Side-chain edits to a minibinder against SlyA

The target was the transcriptional regulator SlyA from Coriobacteriia.

Target sequence: MEIAVFKRELFAVMCDVQKILHETMAPICQQHGLTLQQMHVLVELAREPGLTAGRLSDQAGILRTNFASVCRRLEARGLIERRRSETDRRSLRLRVTDEGRALLASIDEEVQRRYGDTFAAEPPETFDAIIGGFRALDELSRKLVR

Starting binder sequence: SEEELREFLEDLFDAFRDAGDDLAEAADEGDAAKIIIYLFFSFTRIGFIIGKAVPGFDDKENDPTEPDSYEKLLKKIQ

The predicted pose of the binder on its target:
């Protein structure tokens, strides 16, 4: 397969998959009064409570100029809170509140209720292939840097 | 610039590695919700990284959570 053909085919698949994933997640976020960006911030912050604001913004795919507004809206709902860093008092350290964790658990239950049976019926080889694809992309990308 | 290309590639392979690791963890736990959620966010993060690297692509128009974000990128890099 030529590199140009590989690029086009990969992008076409990614476009299709992204639309499906959006249709999957958007109604659930809407049901809980969240934007997709707000949900992404909550999930990332709950997973890695040591992330700096800059790293959190990058991982959530949010422009730095928009990031403060997203966080302010989550704060206003009591889902996250700000704390001063013990090592750098100028830096903001964000954490998910108990209410935020309860909201994430509710979203997790809804996703599991809607799609859990579908994923349970899927052969494990499908998930192995997807994971393997990301790991192959990681390996290929590192060769390009060298 | 060469430094910008290096940063882009490092961000991209970090995103691929993190996606593989996150999905492997979710699959080991048998957690369908985590699989869906992590897959969506992996695509969002990858789209954001690619969008930042496309010259002339307006950062304010690049919302990786929108369903047409990859289509906009593909159209631009053609």

All structures and binding effects described here came from computation, not measurement.

Round 1. Let's talk about L23P/I35T/D63L, which was predicted to hurt binding severely. In the starting design, binder L23 rested against target F134, and binder I35 against target F119 and F127. The variant could not be placed reliably. Proline may have disrupted helix 1, and threonine may have weakened a hydrophobic contact, but no edit was tested alone. The starting design remained the incumbent.

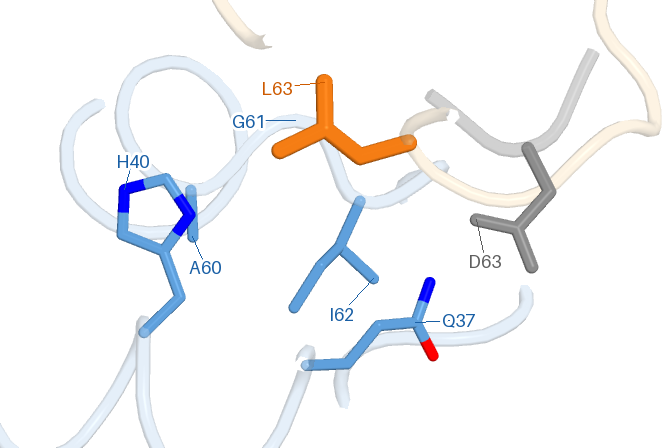
D63L, laid onto the earlier design's pose, with the old side chain gray, the new one orange and target Q37, H40, A60, G61 and I62 blue. Throughout, dashed lines are the polar contacts of just the one model drawn; the text counts only contacts that most of the models share.

Round 2. Our calculations indicated that K34A was neutral toward complex formation. Lysine and alanine at this helix 2 position both only grazed target D108, suggesting that the positive charge had contributed little. The edit was not kept.

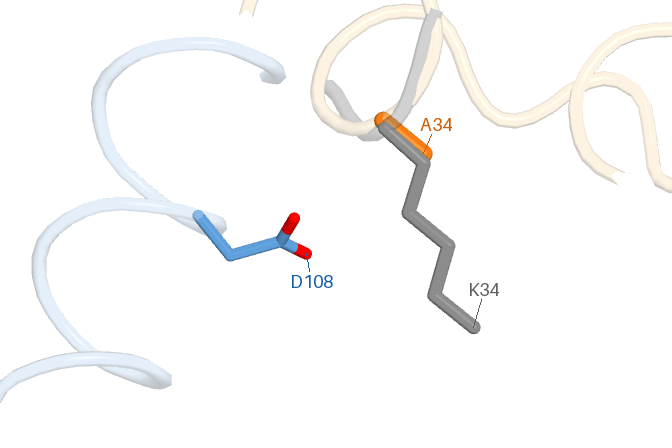
K34A beside target D108.

Round 3. By the model's reckoning, the L9I variant was about as good a binder as the incumbent. Leucine in helix 1 lay against target V145, and isoleucine also reached target L144. The extra contact brought no evident benefit, and leucine stayed.

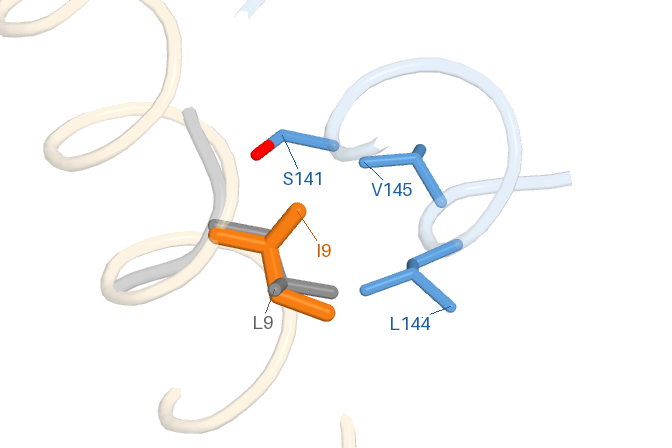
L9I with target S141, L144 and V145.

Round 4. The model's output for G20M was impaired binding. The helix 1 glycine had skimmed target I131, F134 and R135, whereas methionine pressed against the last two. Binder D21 lost its salt bridge to target R135, and binder F16 and F43 lost contact with target D138 and Q18, respectively. The added bulk probably disturbed a close fit between helices. Glycine stayed.

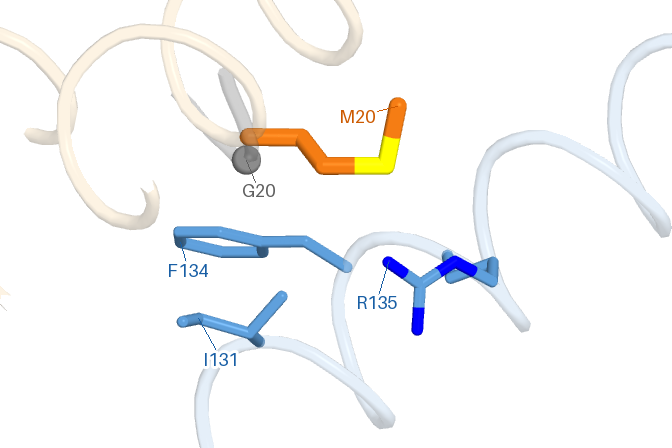
G20M facing target I131, F134 and R135.

Round 5. D22Q/T44L/K60R versus the incumbent was a tie in predicted binding. Binder Q22 touched target R47 without the former salt bridge, but binder D18 formed one instead, perhaps compensating. Binder L44 met target H40 as threonine had, and binder position 60 lost its faint contact with target L63. None of the edits was kept.

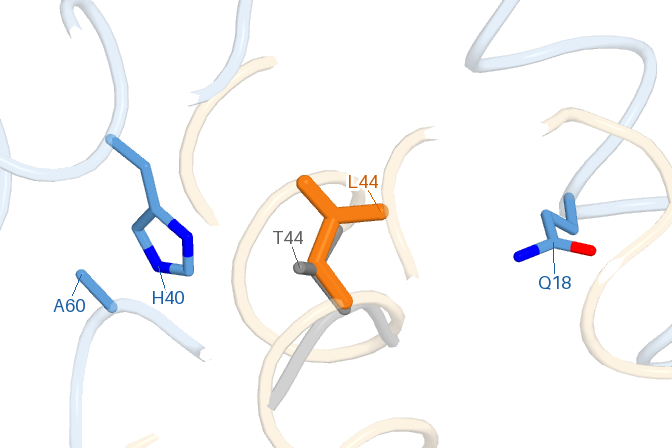
T44L among target Q18, H40 and A60.

Round 6. Let's turn to F13R, which was predicted to help binding. The helix 1 phenylalanine had lain against target S141, R142 and V145. Arginine kept the first two contacts, although it put a positive charge beside target R142. Elsewhere, binder F40 gained target Q18, and binder F43 exchanged target L21 for F134. These contacts did not readily explain the gain. The variant became the incumbent.

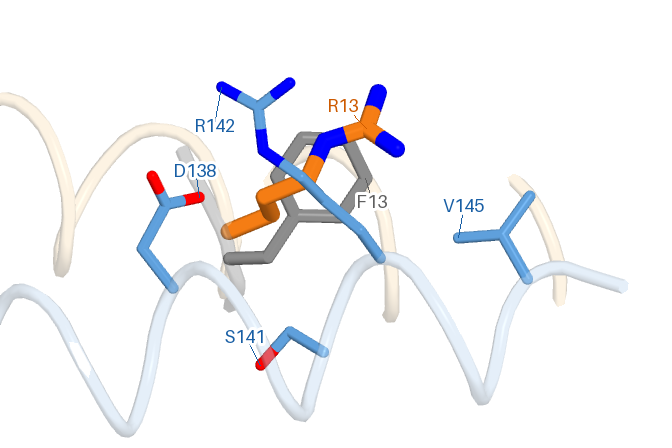
F13R with target D138, S141, R142 and V145.

Round 7. Our calculations indicated that A19S/R45P/Y70R strongly disfavored complex formation. Binder A19 had touched target F134, binder R45 had met target Q59, and binder Y70 had covered target F11, M14, C15 and Q18. No dependable bound structure emerged for the variant. A proline within helix 2 and a charge on a largely nonpolar patch were both plausible causes. The incumbent stood.

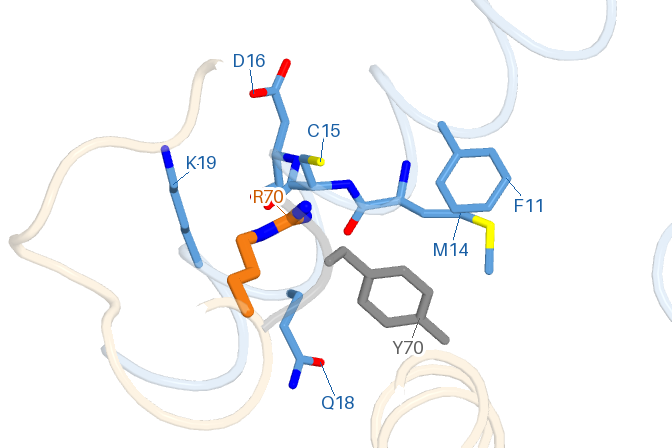
Y70R, laid onto the earlier design's pose, near target F11, M14, C15 and Q18.

Round 8. By the model's reckoning, the D59L variant was a stronger binder than the incumbent. This loop position lay against target L63 before and after, so the likely benefit was giving that leucine a nonpolar partner in place of a carboxylate. Backbone hydrogen bonds also appeared from binder A33 to target Q112 and from binder T65 to target Q18, while binder E71 lost its salt bridge to target K19. D59L was carried forward with F13R.

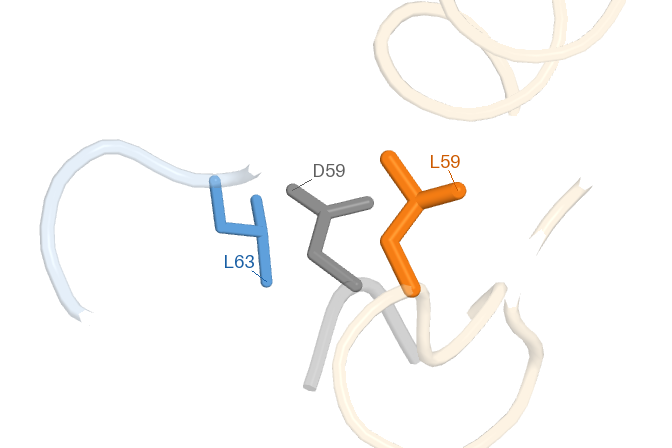
D59L beside target L63.

Round 9. F48N versus the incumbent gave a large predicted binding advantage to the incumbent. The helix 2 phenylalanine had spanned target loop residues G61, I62 and L63, but asparagine reached only G61. The binder's backbone hydrogen bonds to target Q112 also disappeared. A small polar amide apparently could not replace the ring's broad nonpolar face, and phenylalanine stayed.

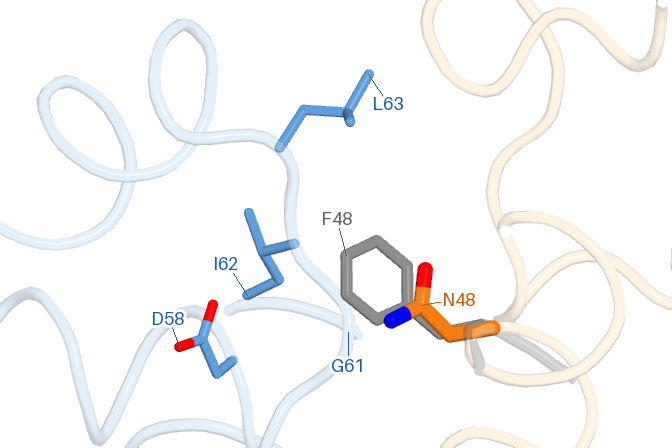
F48N with target D58, G61, I62 and L63.

Round 10. The model's output for D21E/I36N/Y70F was weaker binding. Binder position 21 lost its salt bridge to target R135. Binder N36 gained a hydrogen bond to target T24 and kept target V111 and F119, but lost Y115. Binder F70 preserved tyrosine's contacts and added a backbone hydrogen bond to target Q18. Placing an amide among hydrophobic residues may have been costly, though the edits were not separated. All were dropped.

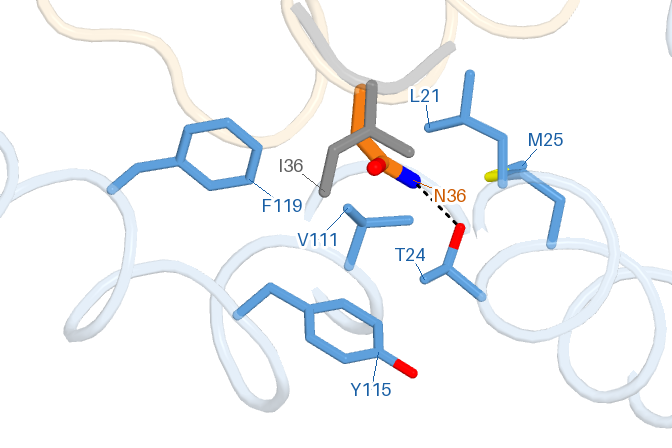
I36N among target L21, T24, M25, V111, Y115 and F119.

Round 11. Let's consider L74F, which left predicted binding essentially unchanged. Both side chains at this helix 3 position touched target F11 and C15, so the larger ring found no new partner. The incumbent was retained.

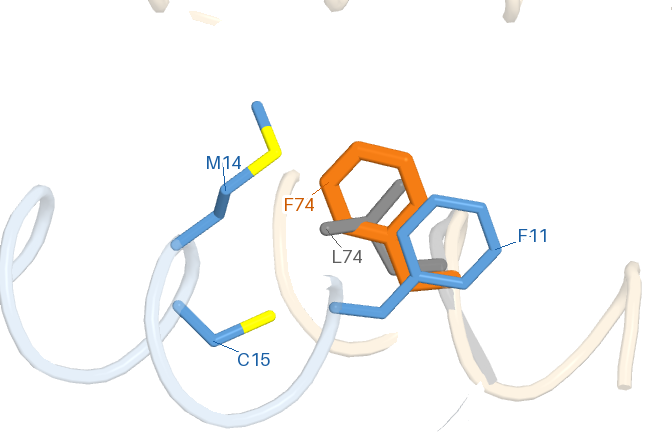
L74F with target F11, M14 and C15.

Round 12. Our calculations indicated that L9I, now made alongside F13R and D59L, was neutral toward complex formation. Here leucine touched target L144, while isoleucine reached target S141, L144 and V145. As in round 3, wider contact brought no advantage, and the edit was set aside.

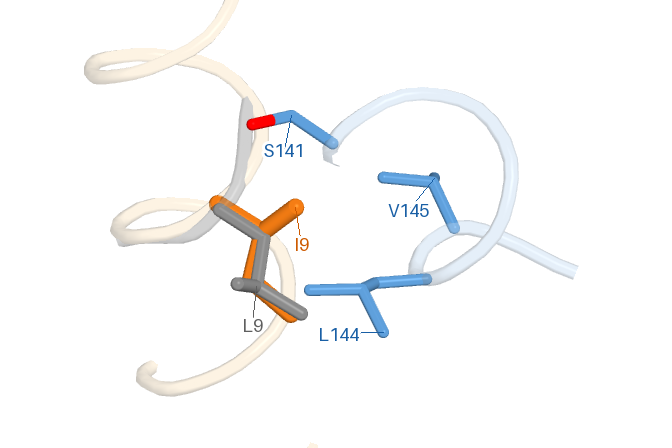
L9I near target S141, L144 and V145.

Round 13. By the model's reckoning, the F16I/D22Y/L59F variant was a weaker binder than the incumbent. Binder I16 kept target L137 and D138 and added F134, while binder F59 still met target L63. Binder Y22 touched target R47 without a salt bridge, although binder E25 supplied one. With most partners preserved, the contacts pointed to no clear cause. The incumbent stood.

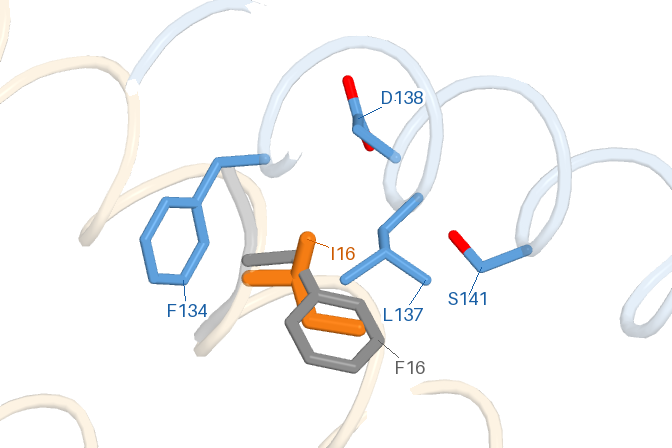
F16I facing target F134, L137, D138 and S141.

Round 14. The model's output for R13A/S69F/L74F was improved binding. Alanine lost target S141 but still touched target R142, now without a like charge, and binder D14 formed a salt bridge to that arginine. Binder F69 only brushed target Q18, where serine had made no steady contact, and binder F74 added target M14 to F11 and C15. Charge relief may have helped, and L74F alone had been neutral, but no single edit could be credited. All three entered the incumbent.

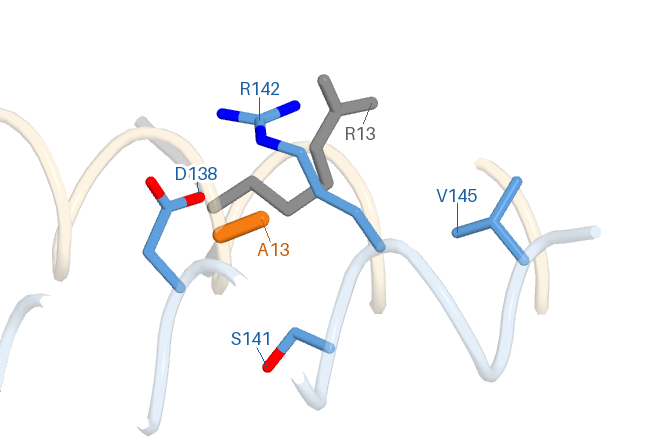
R13A with target D138, S141, R142 and V145.

Round 15. E10R/I36V/F48Y versus the incumbent ended level in computed binding. Binder position 10 loosened its contact with target V145. Binder V36 kept target V111 and F119 but gave up T24, M25 and Y115, and binder Y48 covered the same target loop as phenylalanine. A smaller nonpolar residue at binder position 36 thus seemed tolerable in this combination. None was kept.

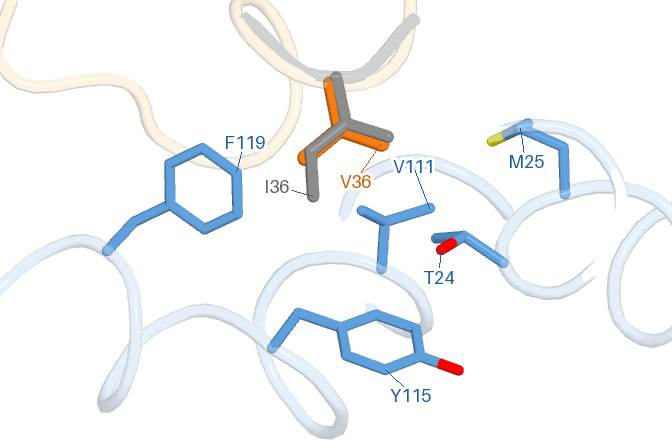
I36V among target T24, M25, V111, Y115 and F119.

Round 16. Let's look at L12V, which made no appreciable difference to predicted binding. Leucine and valine at this helix 1 position each scarcely reached target S141, so there was probably little to gain or lose. Leucine stayed.

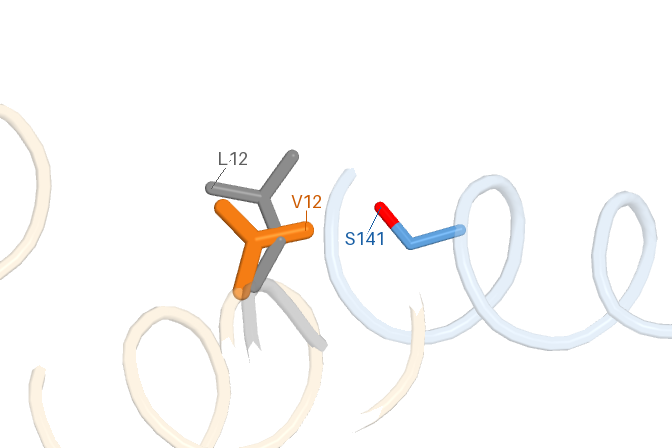
L12V beside target S141.

Round 17. Our calculations indicated that D63N neither favored nor disfavored complex formation. The loop asparagine kept aspartate's contact with target Q37 and added a hydrogen bond, while binder F40 lost target H22. Such a bond may gain little when it merely replaces bonds to water. The incumbent was unchanged.

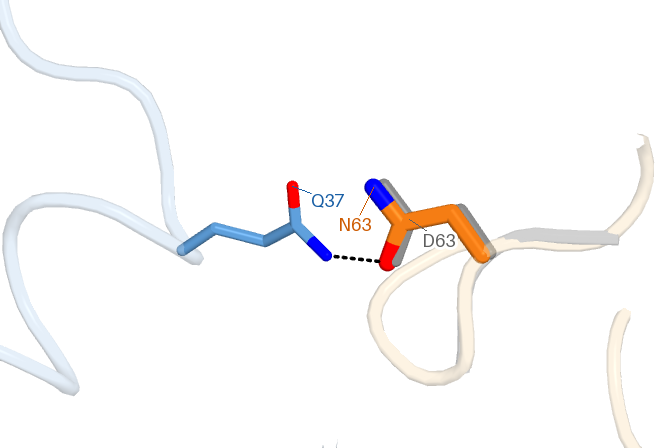
D63N beside target Q37.

Round 18. By the model's reckoning, the F48Y variant bound about as well as the incumbent. Both rings lay across target G61, I62 and L63. Set against round 9, this suggested that covering the loop mattered, while an added hydroxyl made little difference. Phenylalanine was retained.

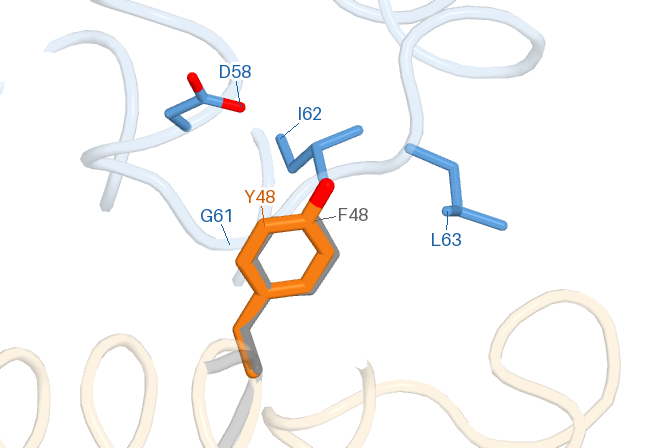
F48Y with target D58, G61, I62 and L63.

The best design overall was the round 14 variant, which carried F13A/D59L/S69F/L74F relative to the start. It was predicted to bind far better than the starting design, and its interface was modelled with confidence.

Final binder sequence: SEEELREFLEDLADAFRDAGDDLAEAADEGDAAKIIIYLFFSFTRIGFIIGKAVPGFDLKENDPTEPDFYEKLFKKIQ

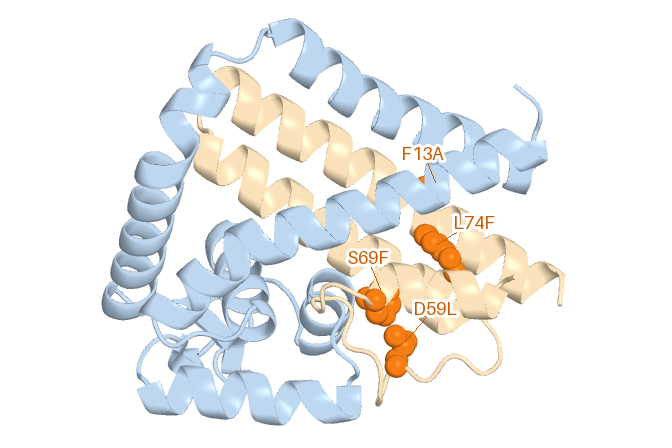
The whole final complex, with the target pale blue, the binder pale orange and the side chains that differ from the start as orange spheres.

Taken together, the predictions favored a largely hydrophobic interface centered on binder helix 2. There, I35, I36, I37, L39, F40, F41 and F43 met target residues including L21, M25, V43, V111 and F119, although most of these binder positions were never varied. Binder F16, A19 and L23 gathered around target F134, and binder Y70 and F74 covered target M14 and C15.

The clearest predicted preferences were an aromatic ring at binder position 48 and leucine over aspartate at 59, both beside target L63. Glycine suited binder position 20 better than methionine. At binder position 13, arginine beat phenylalanine, and alanine appeared in the best combination. Combined edits also hinted that binder position 36 should stay nonpolar.

The predictions argued against a small polar residue at binder position 48 and added bulk at 20. With less certainty about which edit was responsible, they also argued against prolines within the binder's helices and polar or charged replacements on its hydrophobic face.